Engineer: A glutamine on a helix of HicA, the toxin of a Dyadobacter toxin-antitoxin pair, sits where the heavy-chain loops of this antibody Fv converge.

The target sequence: MKARKSKDIQKALQKQGFESFTEKDHHQLHYLVVDGKKQAIFTYVGKAPLSPELMDTLSGQLQLSEEKMAESFFSGRLNPEKYVGMLREKEIIG

The starting Fv: VH: EVQLLESGGGLVQPGGSLRLSCAASGFTFSKYNMMWVRQAPGKGLEWVSSIIQPSSPTFYADTVKGRFTISRDNSKNTLYLQMNSLRAEDTAVYYCARLRLGRQGALEYWGQGTLVTVSS VL: QSALTQPASVSGSPGQSITISCTGTSSDISDDNFVSWYQQHPGKAPKLMIYDDSRRPSGVSNRFSGSKSGNTASLTISGLQAEDEADYYCSSNPIGIYLVFGTGTKVTVL

The predicted pose of the binder on its target:
Amino acid sequence: MKARKSKDIQKALQKQGFESFTEKDHHQLHYLVVDGKKQAIFTYVGKAPLSPELMDTLSGQLQLSEEKMAESFFSGRLNPEKYVGMLREKEIIG
Amino acid sequence: EVQLLESGGGLVQPGGSLRLSCAASGFTFSKYNMMWVRQAPGKGLEWVSSIIQPSSPTFYADTVKGRFTISRDNSKNTLYLQMNSLRAEDTAVYYCARLRLGRQGALEYWGQGTLVTVSS
Amino acid sequence: QSALTQPASVSGSPGQSITISCTGTSSDISDDNFVSWYQQHPGKAPKLMIYDDSRRPSGVSNRFSGSKSGNTASLTISGLQAEDEADYYCSSNPIGIYLVFGTGTKVTVL
Repeated sequence: MKARKSKDIQKALQKQGFESFTEKDHHQLHYLVVDGKKQAIFTYVGKAPLSPELMDTLSGQLQLSEEKMAESFFSGRLNPEKYVGMLREKEIIG
Repeated sequence: EVQLLESGGGLVQPGGSLRLSCAASGFTFSKYNMMWVRQAPGKGLEWVSSIIQPSSPTFYADTVKGRFTISRDNSKNTLYLQMNSLRAEDTAVYYCARLRLGRQGALEYWGQGTLVTVSS
Repeated sequence: QSALTQPASVSGSPGQSITISCTGTSSDISDDNFVSWYQQHPGKAPKLMIYDDSRRPSGVSNRFSGSKSGNTASLTISGLQAEDEADYYCSSNPIGIYLVFGTGTKVTVL
């Protein structure tokens, strides 16, 4: 995985239908929303850039097992319907 | 095969400290969110602390905040719980648990537990 | 934080179905949180039986099923067997980071 800035990661998450909120302890959480319903896919992204190793970890948290799909996700080229479709095909969400 | 093995429990006086360890094997440790959960003798389960990947933010139950510190060393595949200012109510079996990938509340694998006894 | 409310005990005869309830406030159990269920035999660590309200991990019998409606989640054990005699705990993640466990239910097989 390519190293990425937090700002670019957050833009990619937002494009894919993730919403964010700040917890009481000022932690920012991201979770997938599909058709107005919160899904069980969740991650945390801090303000620091992520190294290639941390991007691999983040990709795993997002159920992106294939590097090509993960790179398309974070570059903003992945169609959001394809990501949600993959999650449904793997029965990760309903 | 996924294995979690807790250690570091024992008898300690009130106000004392202990450091619990959880040795992980059979999976890519750094990819997984981890928790500590405790169970007082004859009582139910109580969440203690979480550490969330990839950036390793930490979260604590109000009953332990300021006294306990969760940490991990991904190069050693080990989770830790530093417990300071121990009280009698901290007496419990402490479990290390691995969350299902990308989940917060699904504790898919558990260790055998380690007993911490805080007594005069 | 408040625990989720479960009955202290539930019993049934072999082959019967039983249901364990788990009730929280709207902040603890709603359409926006996910409920898990754990089985714990005496002296053993808990085992995940249900996650995401109704999903079974690999290796868990289809005799175990979960559901959620309003502020109540339920675990149903069909075809009750002696080895199902254990303590059962529900959990939810009301804010998405921390866990709340239920009070626990002892299941007795008569």

Numbering runs sequentially along each chain. Antibody residues carry HC or LC, and unmarked ones belong to the target. How is that glutamine held?

Analyst: Every structure and binding verdict here comes from computation, with no experiment behind it. Gln61 hydrogen-bonds with HC Asn33 and the backbone of HC Lys31. CDR-H2 lies across the same helix and the strand residue Tyr44, CDR-H3 runs alongside Phe42, and the light chain reaches the surrounding loops.

Engineer: What comes of HC Ser55Leu, LC Asp32Arg and LC Ile97Met?

Analyst: A predicted gain, making this the parent. In CDR-H2, HC Leu55 trades serine's contact with Tyr44 for a hydrophobic one with Leu50. LC Arg32 rests against Lys38 and bonds to it through the backbone, where aspartate hardly reached. Flexible LC Met97 keeps Leu29 and adds Phe42. Better nonpolar coverage may help, but no single replacement can take the credit.

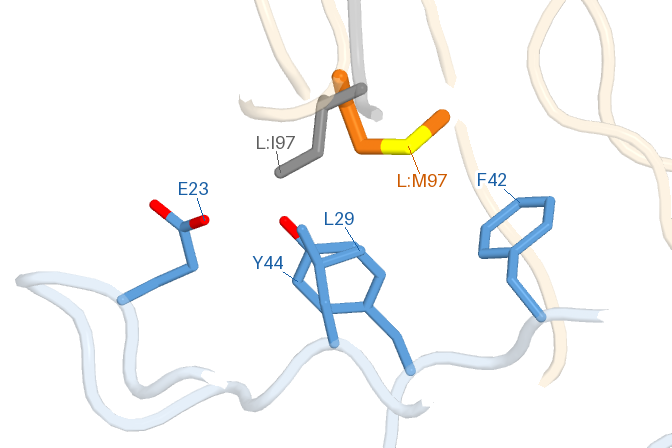
LC Ile97Met beside Leu29 and Phe42, with the old side chain gray, the new one orange and target residues blue. In every panel, a dashed line is a polar contact in that particular model; a bond that most other predictions lack is treated as absent in the text.

Engineer: How about HC Ile52Trp, HC Gly102Leu and LC Arg32Asp?

Analyst: The set is computed to be strongly unfavorable. HC Trp52 spreads from Phe42 onto Leu29, Thr43 and Tyr44, while HC Leu102 presses into Ile41, Gln61, Leu62, Gln63 and Ile92, where glycine made only glancing contact. LC Asp32 loosens from Lys38. HC Leu101 loses Gly60 and its backbone bond to Gln63, suggesting that the added bulk displaces CDR-H3.

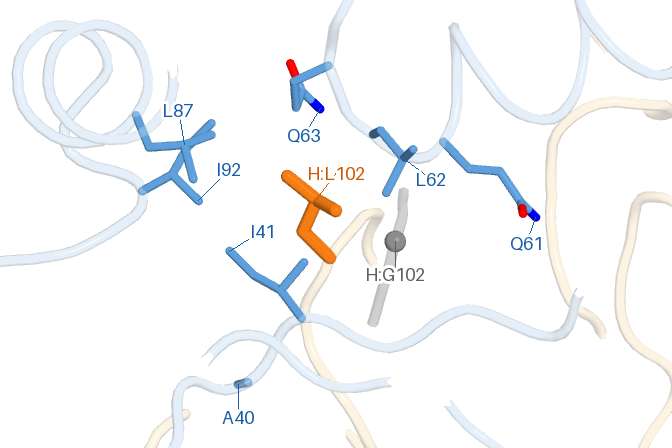
HC Gly102Leu among Ile41, Gln61, Leu62, Gln63 and Ile92.

Engineer: And LC Phe34Tyr with LC Gly96Thr?

Analyst: They are predicted to weaken binding. LC Tyr34, in CDR-L1, stays on Gln39 and Ala40 and adds hydrogen bonds to the backbones of Lys38 and Ala40. LC Thr96, in CDR-L3, bonds with Glu23 and Tyr31, which glycine only skimmed. These contacts look helpful and do not explain the loss.

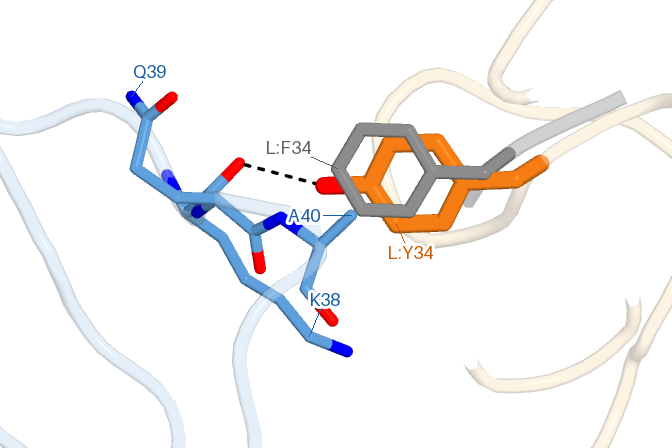
LC Phe34Tyr next to Lys38, Gln39 and Ala40.

Engineer: What do HC Lys31Ser, HC Leu101Glu and HC Arg103Glu do?

Analyst: They bring a large predicted loss, with no dependable bound structure. In the parent, HC Lys31 bonds to Gln61, HC Leu101 covers Gly60 and Gln61, and HC Arg103 bonds to the Ile92 backbone. Glutamates may be costly here, since they give up both a nonpolar surface and a hydrogen-bond donor.

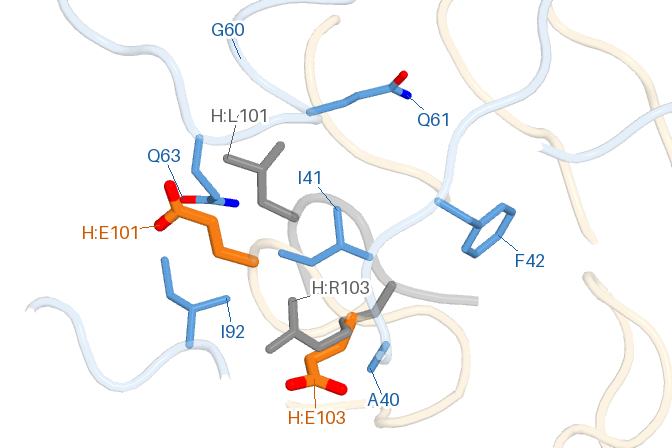
HC Arg103Glu and HC Leu101Glu near Ala40, Gly60, Gln61, Gln63 and Ile92.

Engineer: Where do HC Ser30Thr, HC Ile52Leu and LC Arg32Thr leave us?

Analyst: They are predicted to be neutral, so the parent stays. HC Thr30 grazes Thr57 as serine did, and HC Leu52 meets Phe42 as isoleucine did. LC Thr32 still leans on Lys38, without the backbone bond. These positions seem to tolerate modest changes.

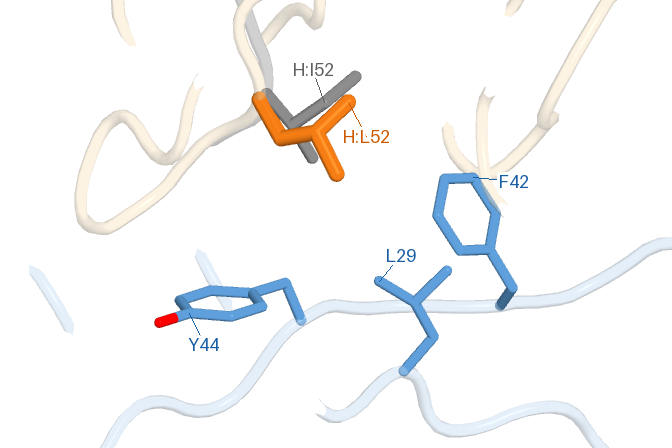
HC Ile52Leu beside Leu29, Phe42 and Tyr44.

Engineer: Suppose the replacements are HC Phe59Tyr and LC Phe34Tyr?

Analyst: That pair is computed to be unfavorable. HC Tyr59 leaves Tyr44 to hydrogen-bond with His27, and LC Tyr34 again bonds to the Lys38 and Ala40 backbones. Meanwhile HC Ile52 slips off Phe42 and LC Met97 off Leu29. The new polar bonds may not repay the lost packing on the strands.

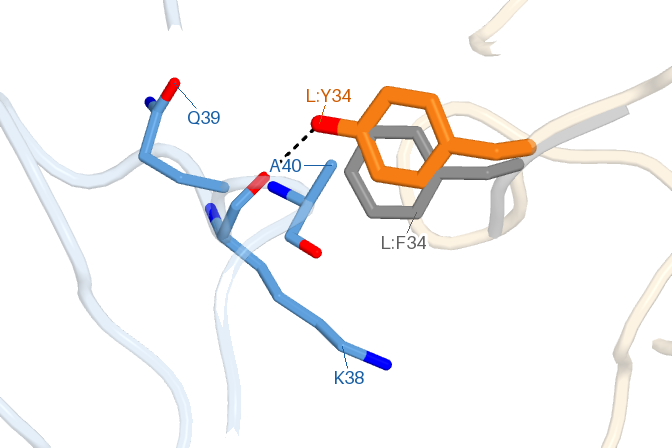
LC Phe34Tyr with Lys38, Gln39 and Ala40.

Engineer: What happens with HC Gly102Ser, HC Arg103Lys and LC Arg55Lys?

Analyst: Binding is predicted to weaken sharply. HC Ser102 fits against Ile41 and Gln63 and bonds to the Gln61 backbone. HC Lys103 keeps the Ile92 bond but leaves Ala40, and LC Lys55 keeps the Glu91 backbone bond but loses Ile93. Charge is conserved, so the cause may be the loss of arginine's broad donor group, or of glycine's compactness.

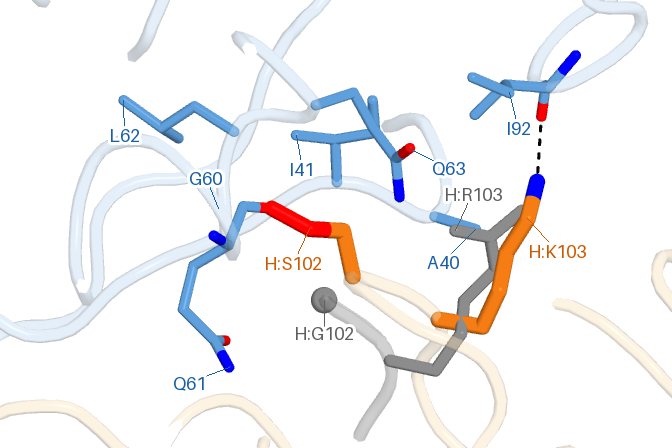
HC Gly102Ser and HC Arg103Lys near Ala40, Ile41, Gln61, Gln63 and Ile92.

Engineer: How do HC Tyr32Asn and LC Arg55His fare?

Analyst: The pair is predicted to be highly deleterious. HC Asn32 remains as marginal to Gln61 as tyrosine was. LC His55, in CDR-L2, makes no lasting contact, probably being too short to reach the Glu91 and Ile93 backbones as arginine does. HC Ile52 also loses Phe42, and HC Gln104 loses the target's Tyr31.

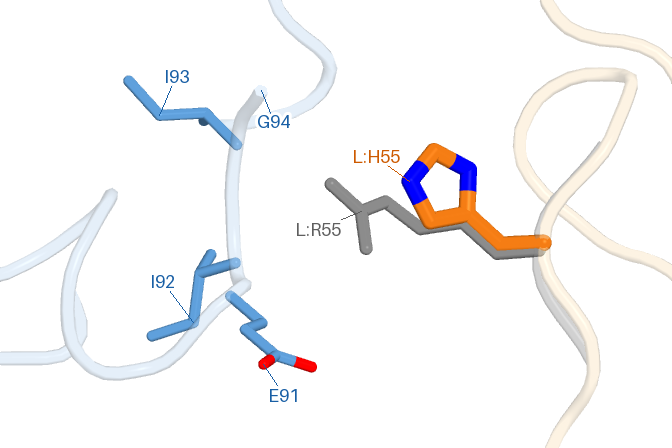
LC Arg55His facing Glu91, Ile92, Ile93 and Gly94.

Engineer: What about HC Lys31Tyr, HC Tyr32Leu and HC Gln104Tyr?

Analyst: The result is a predicted loss. HC Tyr31 lies along Asp56, Thr57 and Gly60, but the backbone bond to Gln61 disappears, and HC Leu32 drifts clear. HC Tyr104 abandons glutamine's hydrogen bond to the target's Tyr31 and its packing on Phe42. A slim polar side chain may suit that aromatic patch better than another ring.

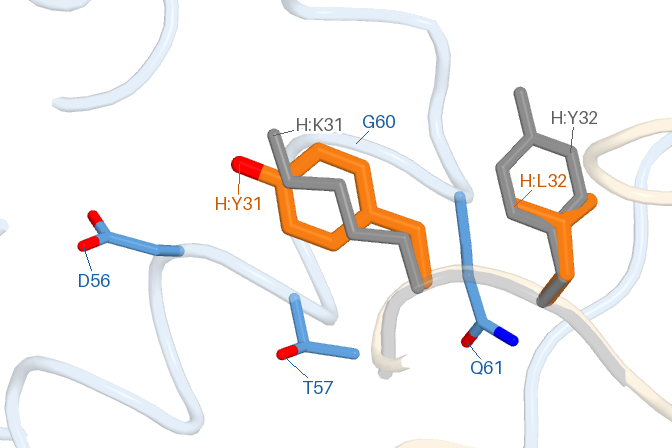
HC Lys31Tyr and HC Tyr32Leu along Asp56, Thr57, Gly60 and Gln61.

Engineer: And HC Pro54Leu with HC Gly102Asn?

Analyst: These are computed to be very unfavorable. HC Leu54 adds Leu58 to proline's contacts with Leu54 and Thr57 on the helix, and HC Asn102 bonds to the Gln61 backbone. However, HC Lys31 and HC Asn33 both let go of Gln61. Larger residues on either side plausibly disturb the way it is held.

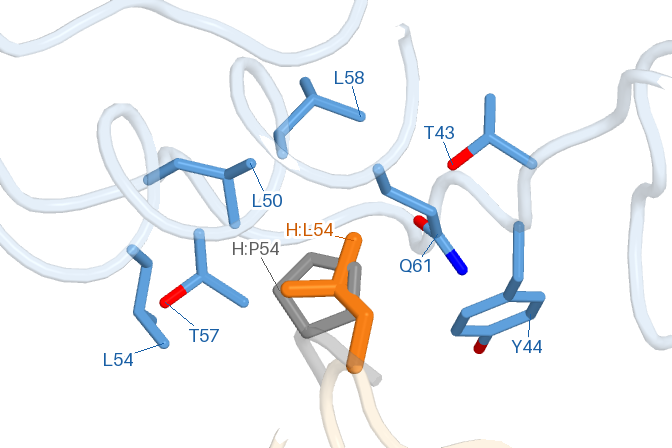
HC Pro54Leu against the target's Leu54, Thr57, Leu58 and Gln61.

Engineer: What follows from HC Ala106Pro, LC Arg32Asp and LC Gly96Thr?

Analyst: They are predicted to be beneficial, and all carry into a new parent. LC Thr96 settles against Glu23, LC Asp32 gives up the Lys38 bond, and HC Leu55 picks up Val45. HC Pro106, like alanine, has no lasting target contact, though it might stiffen CDR-H3. Both LC replacements appeared in losing rounds, so their effect may depend on their companions.

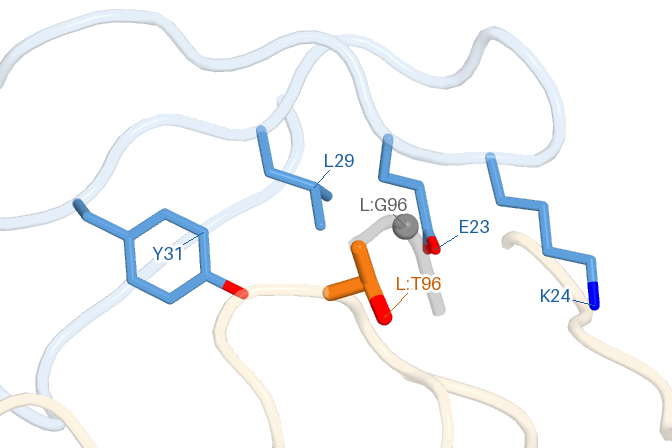
LC Gly96Thr near Glu23, Lys24, Leu29 and Tyr31.

Engineer: How does that parent take HC Leu101His, LC Asp31Trp and LC Met97Trp?

Analyst: With a steep predicted loss, and no reliable placement on the target. In the parent, HC Leu101 covers Gly60, LC Asp31 just brushes Lys37, and LC Met97 nestles against Leu29 and Phe42. Tryptophan could overcrowd that strand surface, or polar histidine could sit poorly on the helix.

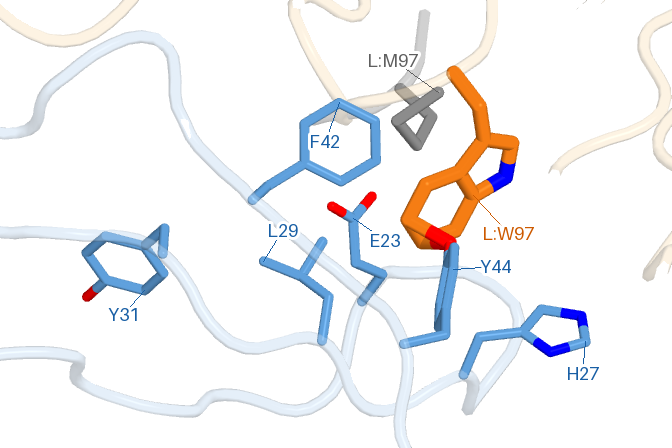
LC Met97Trp among Glu23, Leu29, Tyr31, Phe42 and Tyr44.

Engineer: What about LC Phe34Tyr with LC Met97Gly?

Analyst: This pair is predicted to strengthen binding and becomes the parent. LC Tyr34 rests on Ala40 as phenylalanine did. LC Gly97 surrenders methionine's contacts with Glu23, Leu29 and Phe42, while neighboring LC Thr96 gains Tyr44. Removing the side chain may let threonine take over the patch. LC Tyr34 featured in earlier losses, so it is not helpful in every setting.

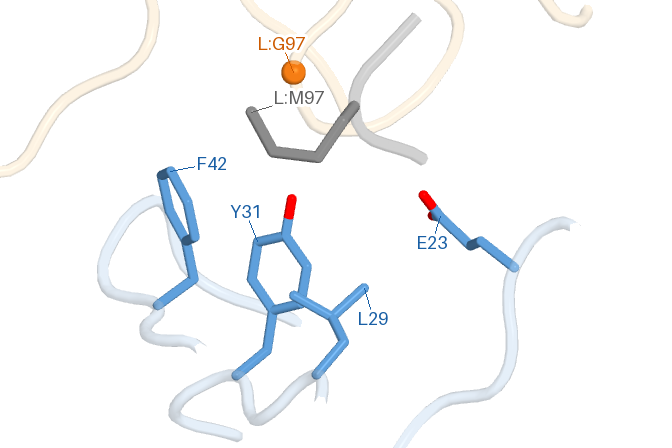
LC Met97Gly beside Glu23, Leu29, Tyr31 and Phe42.

Engineer: And HC Pro54Leu together with HC Arg103Trp?

Analyst: The pair is predicted to be severely deleterious, leaving the binding mode uncertain. The parent has HC Pro54 on Thr57 and Leu58, and HC Arg103 on Ala40. Leucine removes proline's backbone restraint, and tryptophan swaps a flexible cation for a rigid ring. Either could spoil the fit.

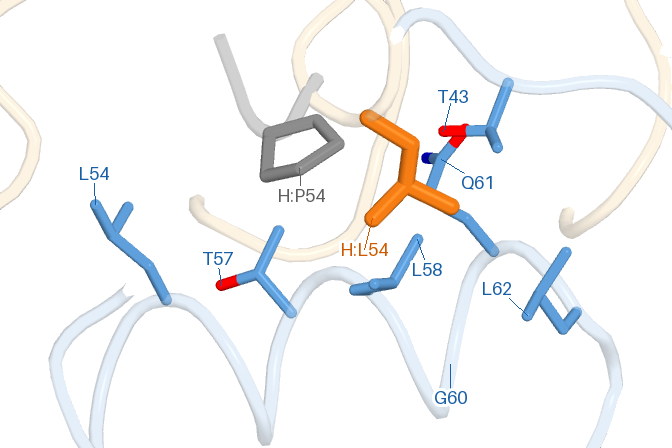
HC Pro54Leu, overlaid on the parent's pose, near Thr57, Leu58 and Gln61.

Engineer: What do HC Lys31Asn, HC Asn33Gly and HC Gly102Asn give?

Analyst: A large predicted loss, without a trustworthy complex. All sit around Gln61 in the parent. HC Gly33 removes the amide that bonds to it, HC Asn31 alters its backbone partner, and HC Asn102 adds bulk beside it. Losing that grip is a likely cause.

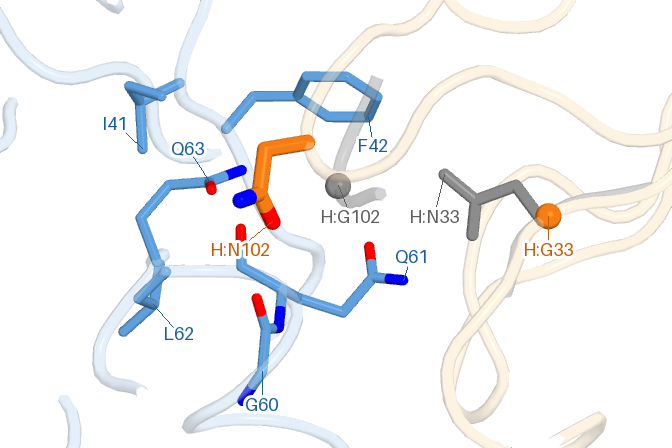
HC Gly102Asn and HC Asn33Gly, overlaid on the parent's pose, around Phe42, Gln61 and Gln63.

Engineer: Which design comes out best overall?

Analyst: The one carrying HC Ser55Leu, HC Ala106Pro, LC Phe34Tyr, LC Gly96Thr and LC Ile97Gly. It is a large predicted gain over the start, with a confidently modelled interface.

Its sequence: VH: EVQLLESGGGLVQPGGSLRLSCAASGFTFSKYNMMWVRQAPGKGLEWVSSIIQPLSPTFYADTVKGRFTISRDNSKNTLYLQMNSLRAEDTAVYYCARLRLGRQGPLEYWGQGTLVTVSS VL: QSALTQPASVSGSPGQSITISCTGTSSDISDDNYVSWYQQHPGKAPKLMIYDDSRRPSGVSNRFSGSKSGNTASLTISGLQAEDEADYYCSSNPITGYLVFGTGTKVTVL

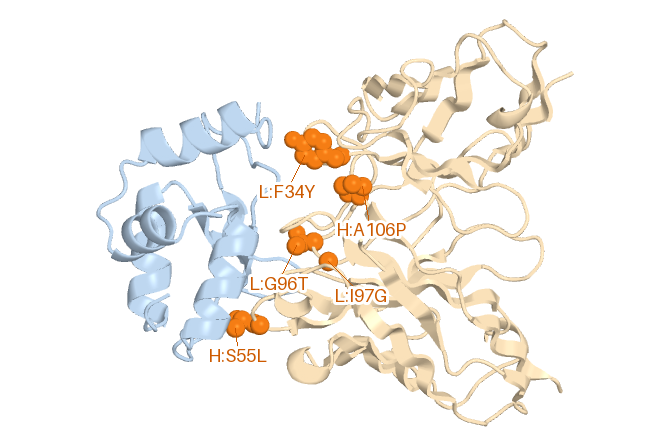
The final complex, with the target pale blue, the binder pale orange and side chains that differ from the start as orange spheres.

Engineer: So what does this target want from a binder?

Analyst: The predictions favor holding Gln61 with HC Asn33 and the HC Lys31 backbone, flanked by compact HC Pro54, nonpolar HC Leu101 and glycine at HC position 102. Over the strands, they favor medium-sized hydrophobic residues at HC positions 52 and 55, with HC Pro57 and HC Phe59 on Tyr44. Polar HC Gln104 and LC Thr96 bond to Tyr31 and cover Phe42, with glycine at LC position 97 apparently making room. At the rim, they favor HC Arg103 and an aromatic LC residue 34 on Ala40, and long LC Arg55 forming a salt bridge with Glu91.

They argue against any side chain at HC position 102, tryptophans in the core, glutamates at HC positions 101 and 103, and shorter substitutes for those arginines. Replacements always came in groups, so each preference is an inference. Extra contacts are also a poor guide when they cost the existing hold on Gln61 or Phe42.